Designing a minibinder against a DUF559 domain-containing protein

The target is a DUF559 domain-containing protein from Alphaproteobacteria.

Target sequence: MSPSAVAPRLISQARRLRRSMTEGEKRLWTELREFRRLYGIHVRKQVPLGPYIADFAIHSARLVLEVDGEHHFTPVGMEKDTRRDKWLEKAGYKVIRFNTGELADGLDGCIERILRELRLMD

Starting binder sequence: MSPLVQFLWSIIDELDRKGVALPETEEGEREMRLYDRMFNGVVQLKFAVIAEEDRQRQNQNQNQ

The two are predicted to dock like this:
């Protein structure tokens, strides 16, 4: 069977878009999806923000939530993260980052940090 | 921030409020997808306006 007309790079991108969320992202989303019912706050996932796609965004609070992957430990990855964060901040968003360890070891603390930013707890 | 960017934020906030108010039913979730598409469009427009305003400010500074 002949391959599709889609270029190999585009096929690779489509496969990445079809991958399930990481375990940390799934755990975080399970809590965040309840915010609409609990607090009247709509948390959106995989949100296009200019040239970037944010893991989660809460537009009512001008807040972006990012879950860091393993490649963020490289110098290039860290510089790209900083540049992205500054650009988003220039556009009116605050960025909060969580690593996989924080999510695995202390999801409740991550949620409390988000709720404090939302001014929903002291 | 510029008045045009402020206006686009006001539209974004209104779309967000309308989405939050939708019922958590199959009909509400279907309508939510429409608001999400409109929302994403306005957000992208806001970023394009910010980029254009920055470009114009840079041109002005270089022409000084």
């Amino acid at each position: 069977m002949s391959p599709s007309a889609v270029a190999p790079r585009l096929i690779s991108q489509a496969r990445r878009l079809r991958r399930s969320m990481t375990e940390g992202e799934k755990r975080l989303w399970t809590e965040l999806r309840e915010f609409r019912r609990l607090y009247g706050i709509h948390v959106r996932k995989q949100v296009p923000l200019g040239p970037y796609i944010a893991d989660f965004a809460i537009h009512s609070a001008r807040l972006v939530l990012e879950v860091d992957g393993e490649h963020h430990f490289t110098p290039v990855g860290m510089e790209k993260d900083t540049r992205r964060d500054k650009w988003l901040e220039k556009a009116g968003y605050k960025v909060i980052r969580f690593n996989t360890g924080e999510l695995a070891d202390g999801l409740d603390g991550c949620i409390e940090r988000i709720l404090r930013e939302l001014r929903l707890m002291d | 921030m510029s008045p045009l960017v402020q206006f686009l934020w006001s539209i974004i906030d209104e779309l967000d409020r309308k989405g939050v108010a939708l019922p958590e039913t199959e009909e509400g979730e279907r309508e939510m997808r429409l608001y999400d598409r409109m929302f994403n469009g306005v957000v992208q427009l806001k970023f394009a306006v910010i980029a254009e305003e920055d470009r114009q400010r840079q041109n002005q500074n270089q022409n000084q």

All structures and binding outcomes described here are computed predictions, not measurements.

1. What do W9Q and F47L do to the starting design? Together they are predicted to diminish binding greatly. In the binder's first helix, Trp9 rests against target Arg62 and Tyr93, while Phe47 in its second helix meets target Leu49, Gly50, Trp87 and Ala91. With both aromatic side chains replaced, no reliable complex is modelled. Lost hydrophobic packing is a likely cause, though neither mutation can be singled out. The start remains the working design.

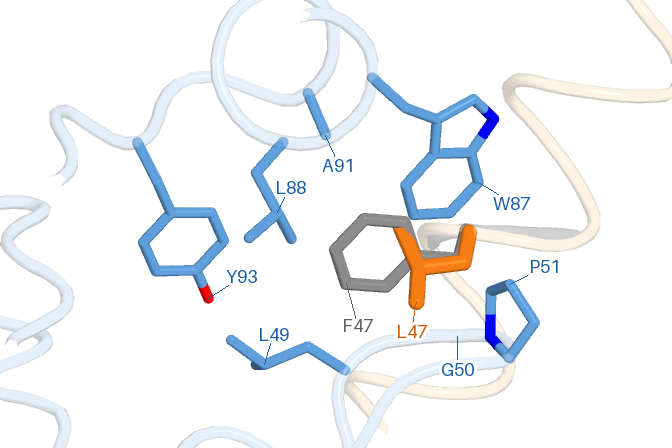
F47L is shown with the old side chain in gray, the new one in orange and target residues, including Leu49, Trp87 and Tyr93, in blue. The close-ups each come from a single predicted structure, whose polar contacts are dashed; some don't hold up in repeat predictions, and the text doesn't count them.

2. Does Q62P, near the end of the second helix, make a difference? Predicted affinity stays about the same. Neither glutamine nor proline makes lasting contact with the target here. Proline disrupts helices, but this position is probably too peripheral for that to matter. The mutation is not kept.

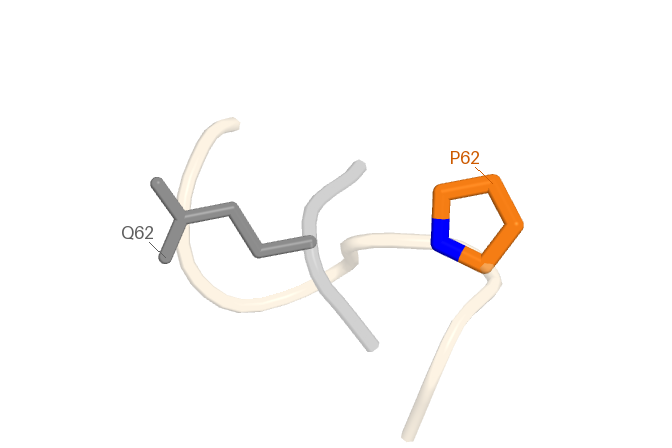
Q62P is shown with no target residue near enough to draw.

3. How does K46M, in the second helix, fare? It is predicted to boost binding. Like lysine, methionine only grazes target Ala91 and Tyr93. Elsewhere, binder Trp9 gains a hydrogen bond to the backbone of target Ala91, and binder Ile50 and Ala51 settle against target Trp87, although binder Asn40 leaves target Pro48. Removing a charge beside this hydrophobic patch may help the helix seat itself. K46M joins the working design.

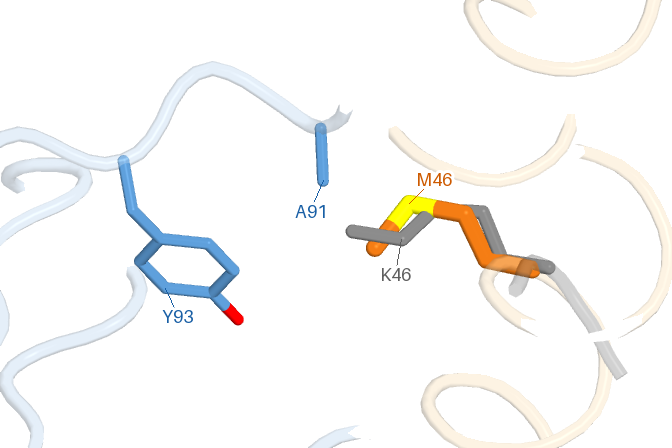
K46M is shown beside target Ala91 and Tyr93.

4. What happens when N40W is paired with F47M? Predicted affinity decreases sharply. Binder Asn40 only brushes target Arg44, whereas binder Phe47 sits in a largely hydrophobic pocket formed by target Leu49, Gly50, Trp87, Leu88, Ala91 and Tyr93. The variant cannot be placed on the target with confidence. Flexible methionine may replace the ring poorly, or tryptophan may crowd the interface. Neither is kept.

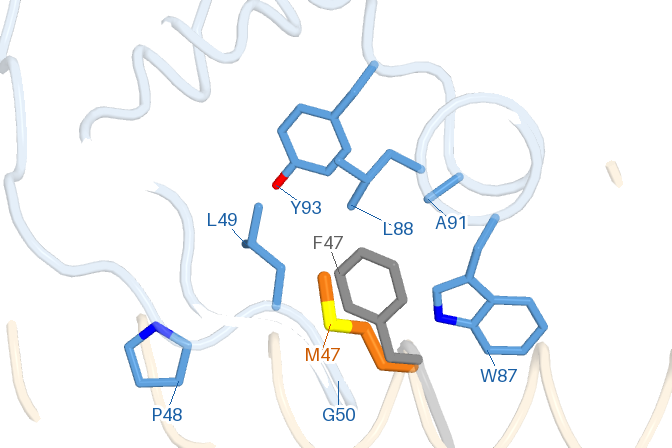
F47M is shown among target residues including Leu49, Trp87 and Tyr93.

5. What does F47L do by itself? The variant is predicted to bind far more weakly. Leucine still touches target Leu49 and Trp87 but loses the ring's packing against Gly50, Leu88, Ala91 and Tyr93. Binder Trp9 also loses its hydrogen bond to target Ala91. Hydrophobicity alone seems insufficient for this pocket, and the working design retains Phe47.

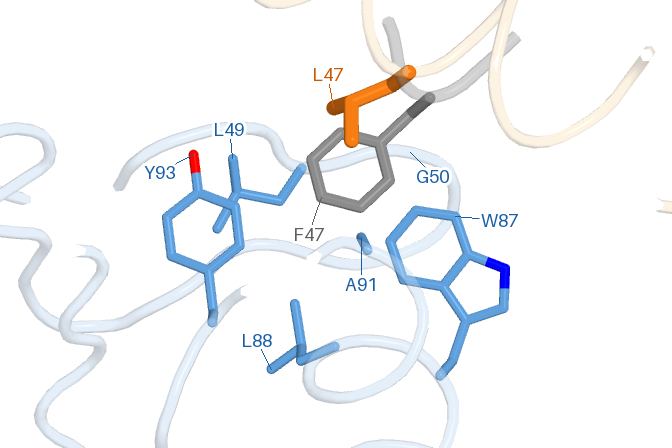
F47L is shown with target Leu49, Gly50, Trp87, Leu88, Ala91 and Tyr93.

6. How do E29D and F47I compare with the working design? They are predicted to diminish binding greatly. In the second helix, Asp29 preserves the salt bridge that glutamate makes with target Arg36. Binder Ile47 reaches target Leu49, Gly50 and Trp87 but misses Leu88, Ala91 and Tyr93. The resemblance to F47L suggests that an underfilled pocket is the main problem, though the pair cannot prove it. Both are dropped.

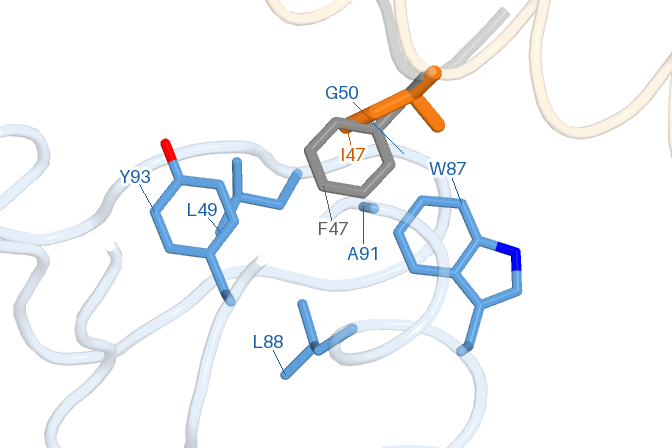
F47I is shown with target Leu49, Gly50, Trp87, Leu88, Ala91 and Tyr93.

7. What comes of adding a negative charge with N40D? Predicted affinity is essentially unchanged. Aspartate, like asparagine, makes only glancing contact with target Arg44, so the opposite charges form no steady pair. Meanwhile, binder Asp16 loses its salt bridge to that arginine. The working design keeps Asn40.

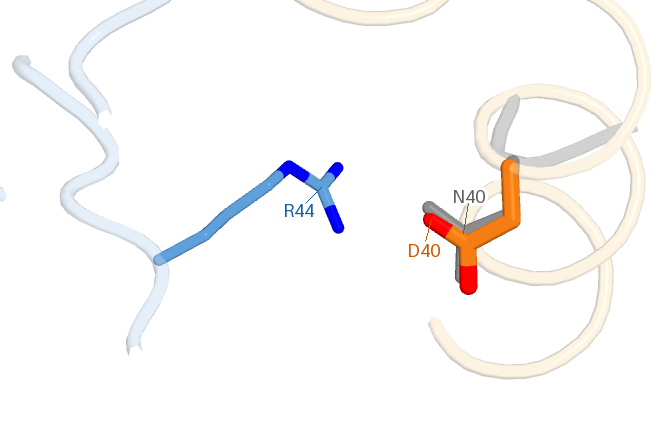
N40D is shown beside target Arg44.

8. What is the effect of D16S in the first helix with A51F in the second? The variant is predicted to bind more weakly. Binder Ser16 gives up aspartate's salt bridge to target Arg44 and only skims His59 and Ser60. Binder Phe51 keeps alanine's contact with target Trp87 and adds Pro51, but binder Phe47 loses its packing on that tryptophan. The two phenyl rings may compete for it, although either mutation could be responsible. Neither is retained.

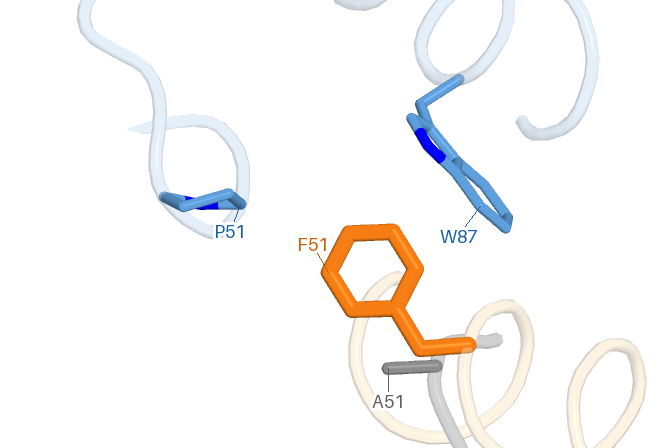
A51F is shown with target Pro51 and Trp87.

9. What about E24I, in the loop between the helices, together with F39D? Predicted affinity decreases steeply. Binder Glu24 lies at the fringe of target Arg36 and Arg37, while binder Phe39 leans from the second helix onto target Arg44 and His59. No dependable bound structure emerges for the variant. Putting a small charged group at a packed position may be costly, but the loop mutation could also contribute. Both are set aside.

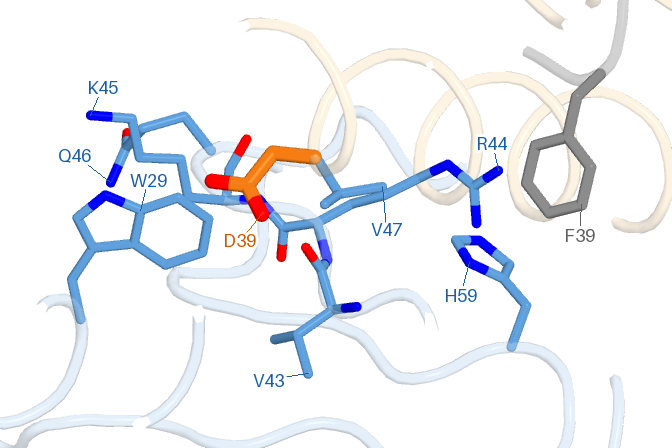
F39D is shown among target residues including Arg44, Val47 and His59.

10. How does the binder respond to A51E? The mutation is predicted to diminish binding. Glutamate keeps alanine's packing on target Trp87 and adds a hydrogen bond to it. However, binder Ile50 leaves that tryptophan, binder Phe47 leaves target Leu88, and binder Trp9 loses its hydrogen bond to target Ala91. The longer, charged side chain may unsettle its neighbours more than new first-helix contacts with target His59 can offset. The binder keeps Ala51.

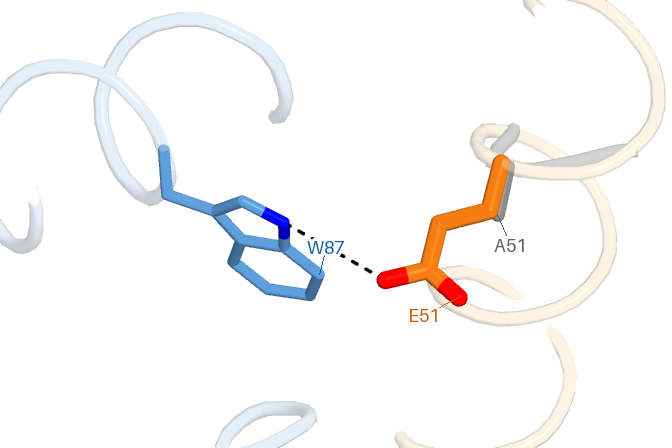
A51E is shown beside target Trp87.

11. Does D16T change the prediction? The variant is predicted to bind much more weakly. Threonine lacks the charge with which binder Asp16 pairs with target Arg44, and no trustworthy complex is obtained. That bridge disappears without cost in trial 7, however, so the contacts do not fully explain the result. Threonine's branched side chain may suit the helix poorly. The working design keeps Asp16.

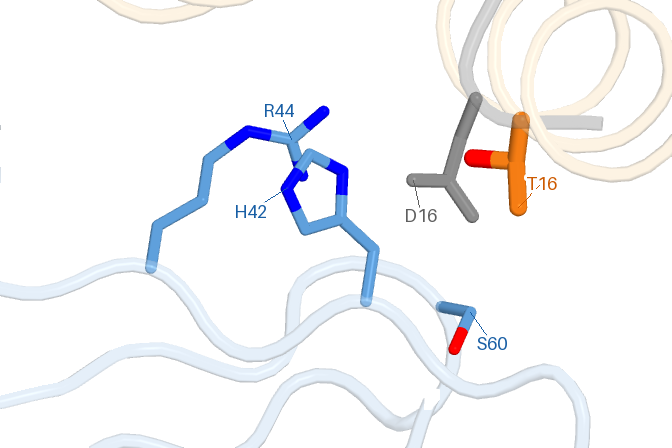
D16T is shown with target His42, Arg44 and Ser60.

12. What follows from combining Q44I and F47W in the second helix? Predicted affinity decreases. Binder Ile44 still meets target Pro48 but cannot make glutamine's hydrogen bond to the backbone of target Gly50. Binder Trp47 touches target Leu49, Gly50, Trp87 and Ala91 while losing Leu88 and Tyr93. The penalty is milder than with leucine or isoleucine at 47, suggesting that a larger aromatic ring is a partial substitute. Neither mutation is carried forward.

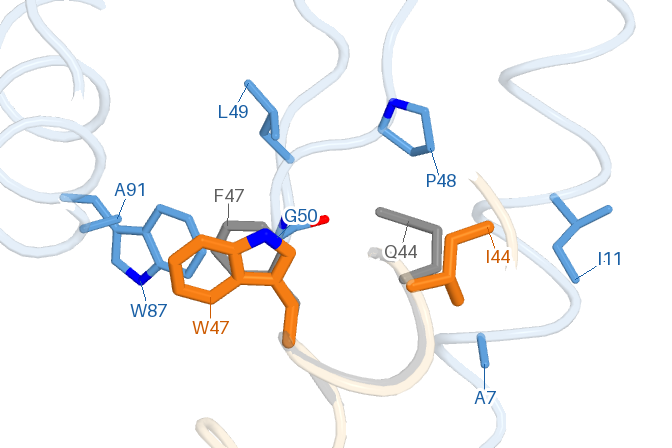
Q44I and F47W are shown with target residues including Pro48, Leu49, Gly50 and Trp87.

13. How do D36Q and F39I, both in the second helix, perform? The variant is predicted to bind more tightly. Binder Gln36 trades aspartate's salt bridge with target Arg44 for a faint contact. Binder Ile39 stays on target His59 but loses phenylalanine's packing on Arg44, and binder Ile12 now joins it at the histidine. Better packing there may help, though these contacts do not clearly explain the gain. Both mutations enter the working design.

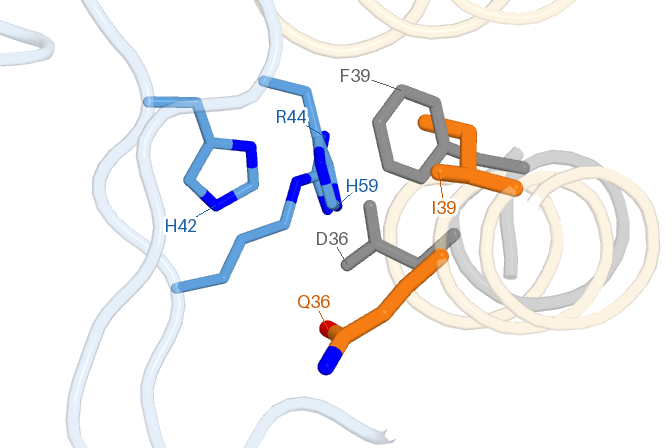
D36Q and F39I are shown with target His42, Arg44 and His59.

14. What does F47V do in this background? It is predicted to diminish binding severely. Valine retains contact with target Leu49, Gly50 and Trp87 but appears too short to reach Leu88, Ala91 and Tyr93. Farther away, binder Leu22 loses its backbone hydrogen bond to target Arg36, hinting at a wider shift. The mutation is discarded.

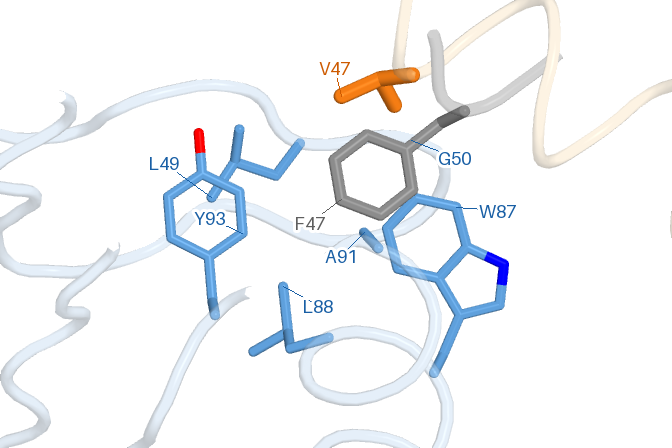
F47V is shown with target Leu49, Gly50, Trp87, Leu88, Ala91 and Tyr93.

15. Does lengthening an acidic side chain with D54E matter? Predicted binding holds roughly steady. From this position late in the second helix, both aspartate and glutamate form a salt bridge with target Lys90. The flexible lysine probably accommodates either length. The working design keeps Asp54.

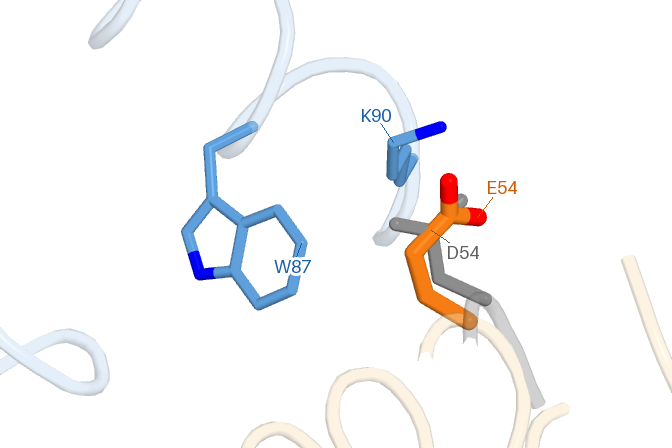
D54E is shown with target Trp87 and Lys90.

16. What is the result of F47A? Predicted affinity decreases greatly. Of the pocket that phenylalanine occupies, alanine's methyl group touches only target Trp87. Binder Gln44 also loses its hydrogen bond to target Gly50, and binder Ala51 leaves target Trp87. The ring seems to position its neighbours as well as fill space, and it stays in the working design.

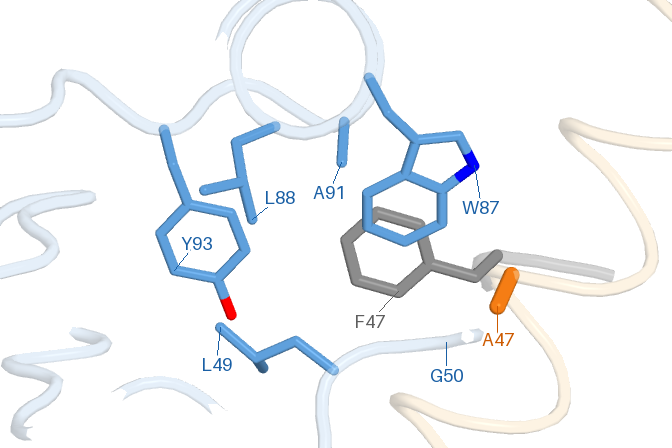
F47A is shown with target Leu49, Gly50, Trp87, Leu88, Ala91 and Tyr93.

17. Where do E29G and I39V leave the design? Predicted affinity is about the same. Glycine removes the salt bridge from binder Glu29 to target Arg36. Binder Val39 packs against target Arg44 instead of His59, while binder Val43 replaces Ile12 at that histidine and binder Val20 gains contact with target His42. Either the bridge contributes little or the rearranged packing makes up for it. The pair is not adopted.

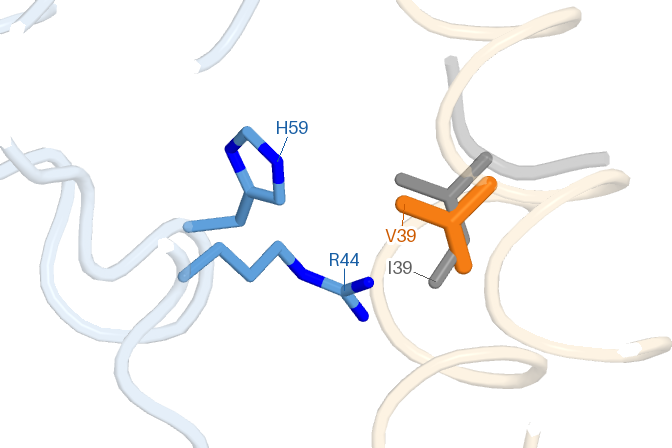
I39V is shown with target Arg44 and His59.

18. What do M1F, at the binder's N-terminus, and I50V, in its second helix, do together? The variant is predicted to bind far more weakly. Phenylalanine packs against target Ala91 and Gly92, which methionine only brushes. Binder Val50 keeps isoleucine's contacts with target Lys90 and Ala91 but loses Trp87. Poorer coverage of that tryptophan is a plausible cause, though the new ring might also disturb the patch. Neither is kept.

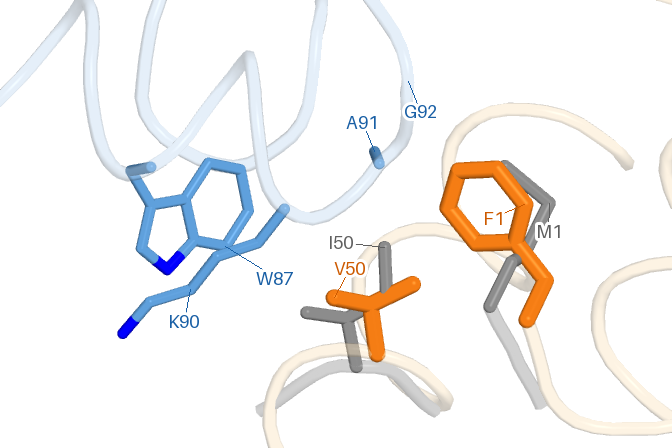
M1F and I50V are shown with target Trp87, Lys90, Ala91 and Gly92.

19. How does the combination of Q36D and N40D fare? It is predicted to boost binding. Where glutamine only grazes target Arg44, the restored binder Asp36 forms a salt bridge with it and a hydrogen bond with target His42. One helical turn along, binder Asp40 pairs with the same arginine and firms up asparagine's light contact with target Pro48. Since N40D is neutral in trial 7, where the binder has Asp36 and Phe39, the acidic pair may depend on Ile39 for its fit. Both mutations join the working design.

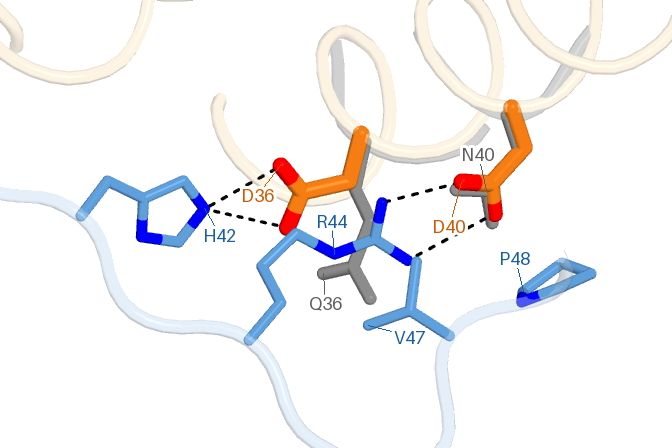
Q36D and N40D are shown with target His42, Arg44, Val47 and Pro48.

The best design overall comes from trial 19. It differs from the start by F39I, N40D and K46M, and is predicted to bind far more tightly.

Final binder sequence: MSPLVQFLWSIIDELDRKGVALPETEEGEREMRLYDRMIDGVVQLMFAVIAEEDRQRQNQNQNQ

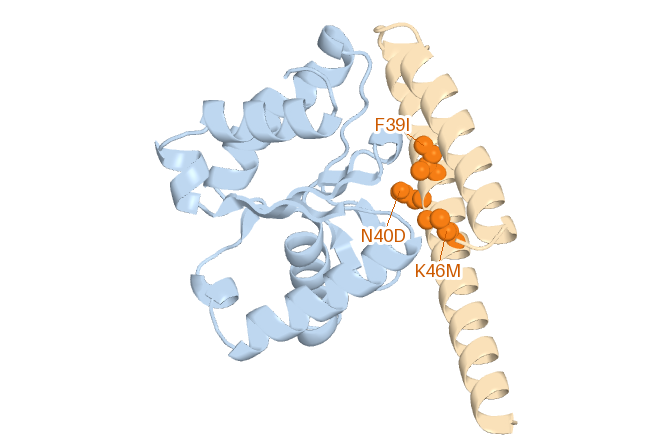
The final complex is shown with the target in pale blue, the binder in pale orange and the side chains changed by F39I, N40D and K46M as orange spheres.

The predictions most clearly favor phenylalanine at binder position 47, filling the pocket around target Leu49, Trp87, Leu88 and Tyr93. Nearby on the binder, they favor uncharged Met46, with Ile50 and a small Ala51 against target Trp87. They also favor acidic side chains at binder positions 36 and 40 facing target Arg44, with hydrophobic Ile39 between them, resting on target His59.

Supporting contacts in the final model include binder Trp9 against target Arg62 and Tyr93, a hydrogen bond from binder Gln44 to target Gly50, and a salt bridge from binder position 54 to target Lys90, for which either acid serves. Their individual contributions remain uncertain.

The predictions disfavor smaller aliphatic side chains at binder position 47, threonine at 16 and glutamate at 51. Aspartate at 39, valine at 50 and phenylalanine at 51 are also suspect, though each appears only alongside another mutation. Overall, they favor preserving the hydrophobic packing around target Trp87 over adding new contacts at its expense.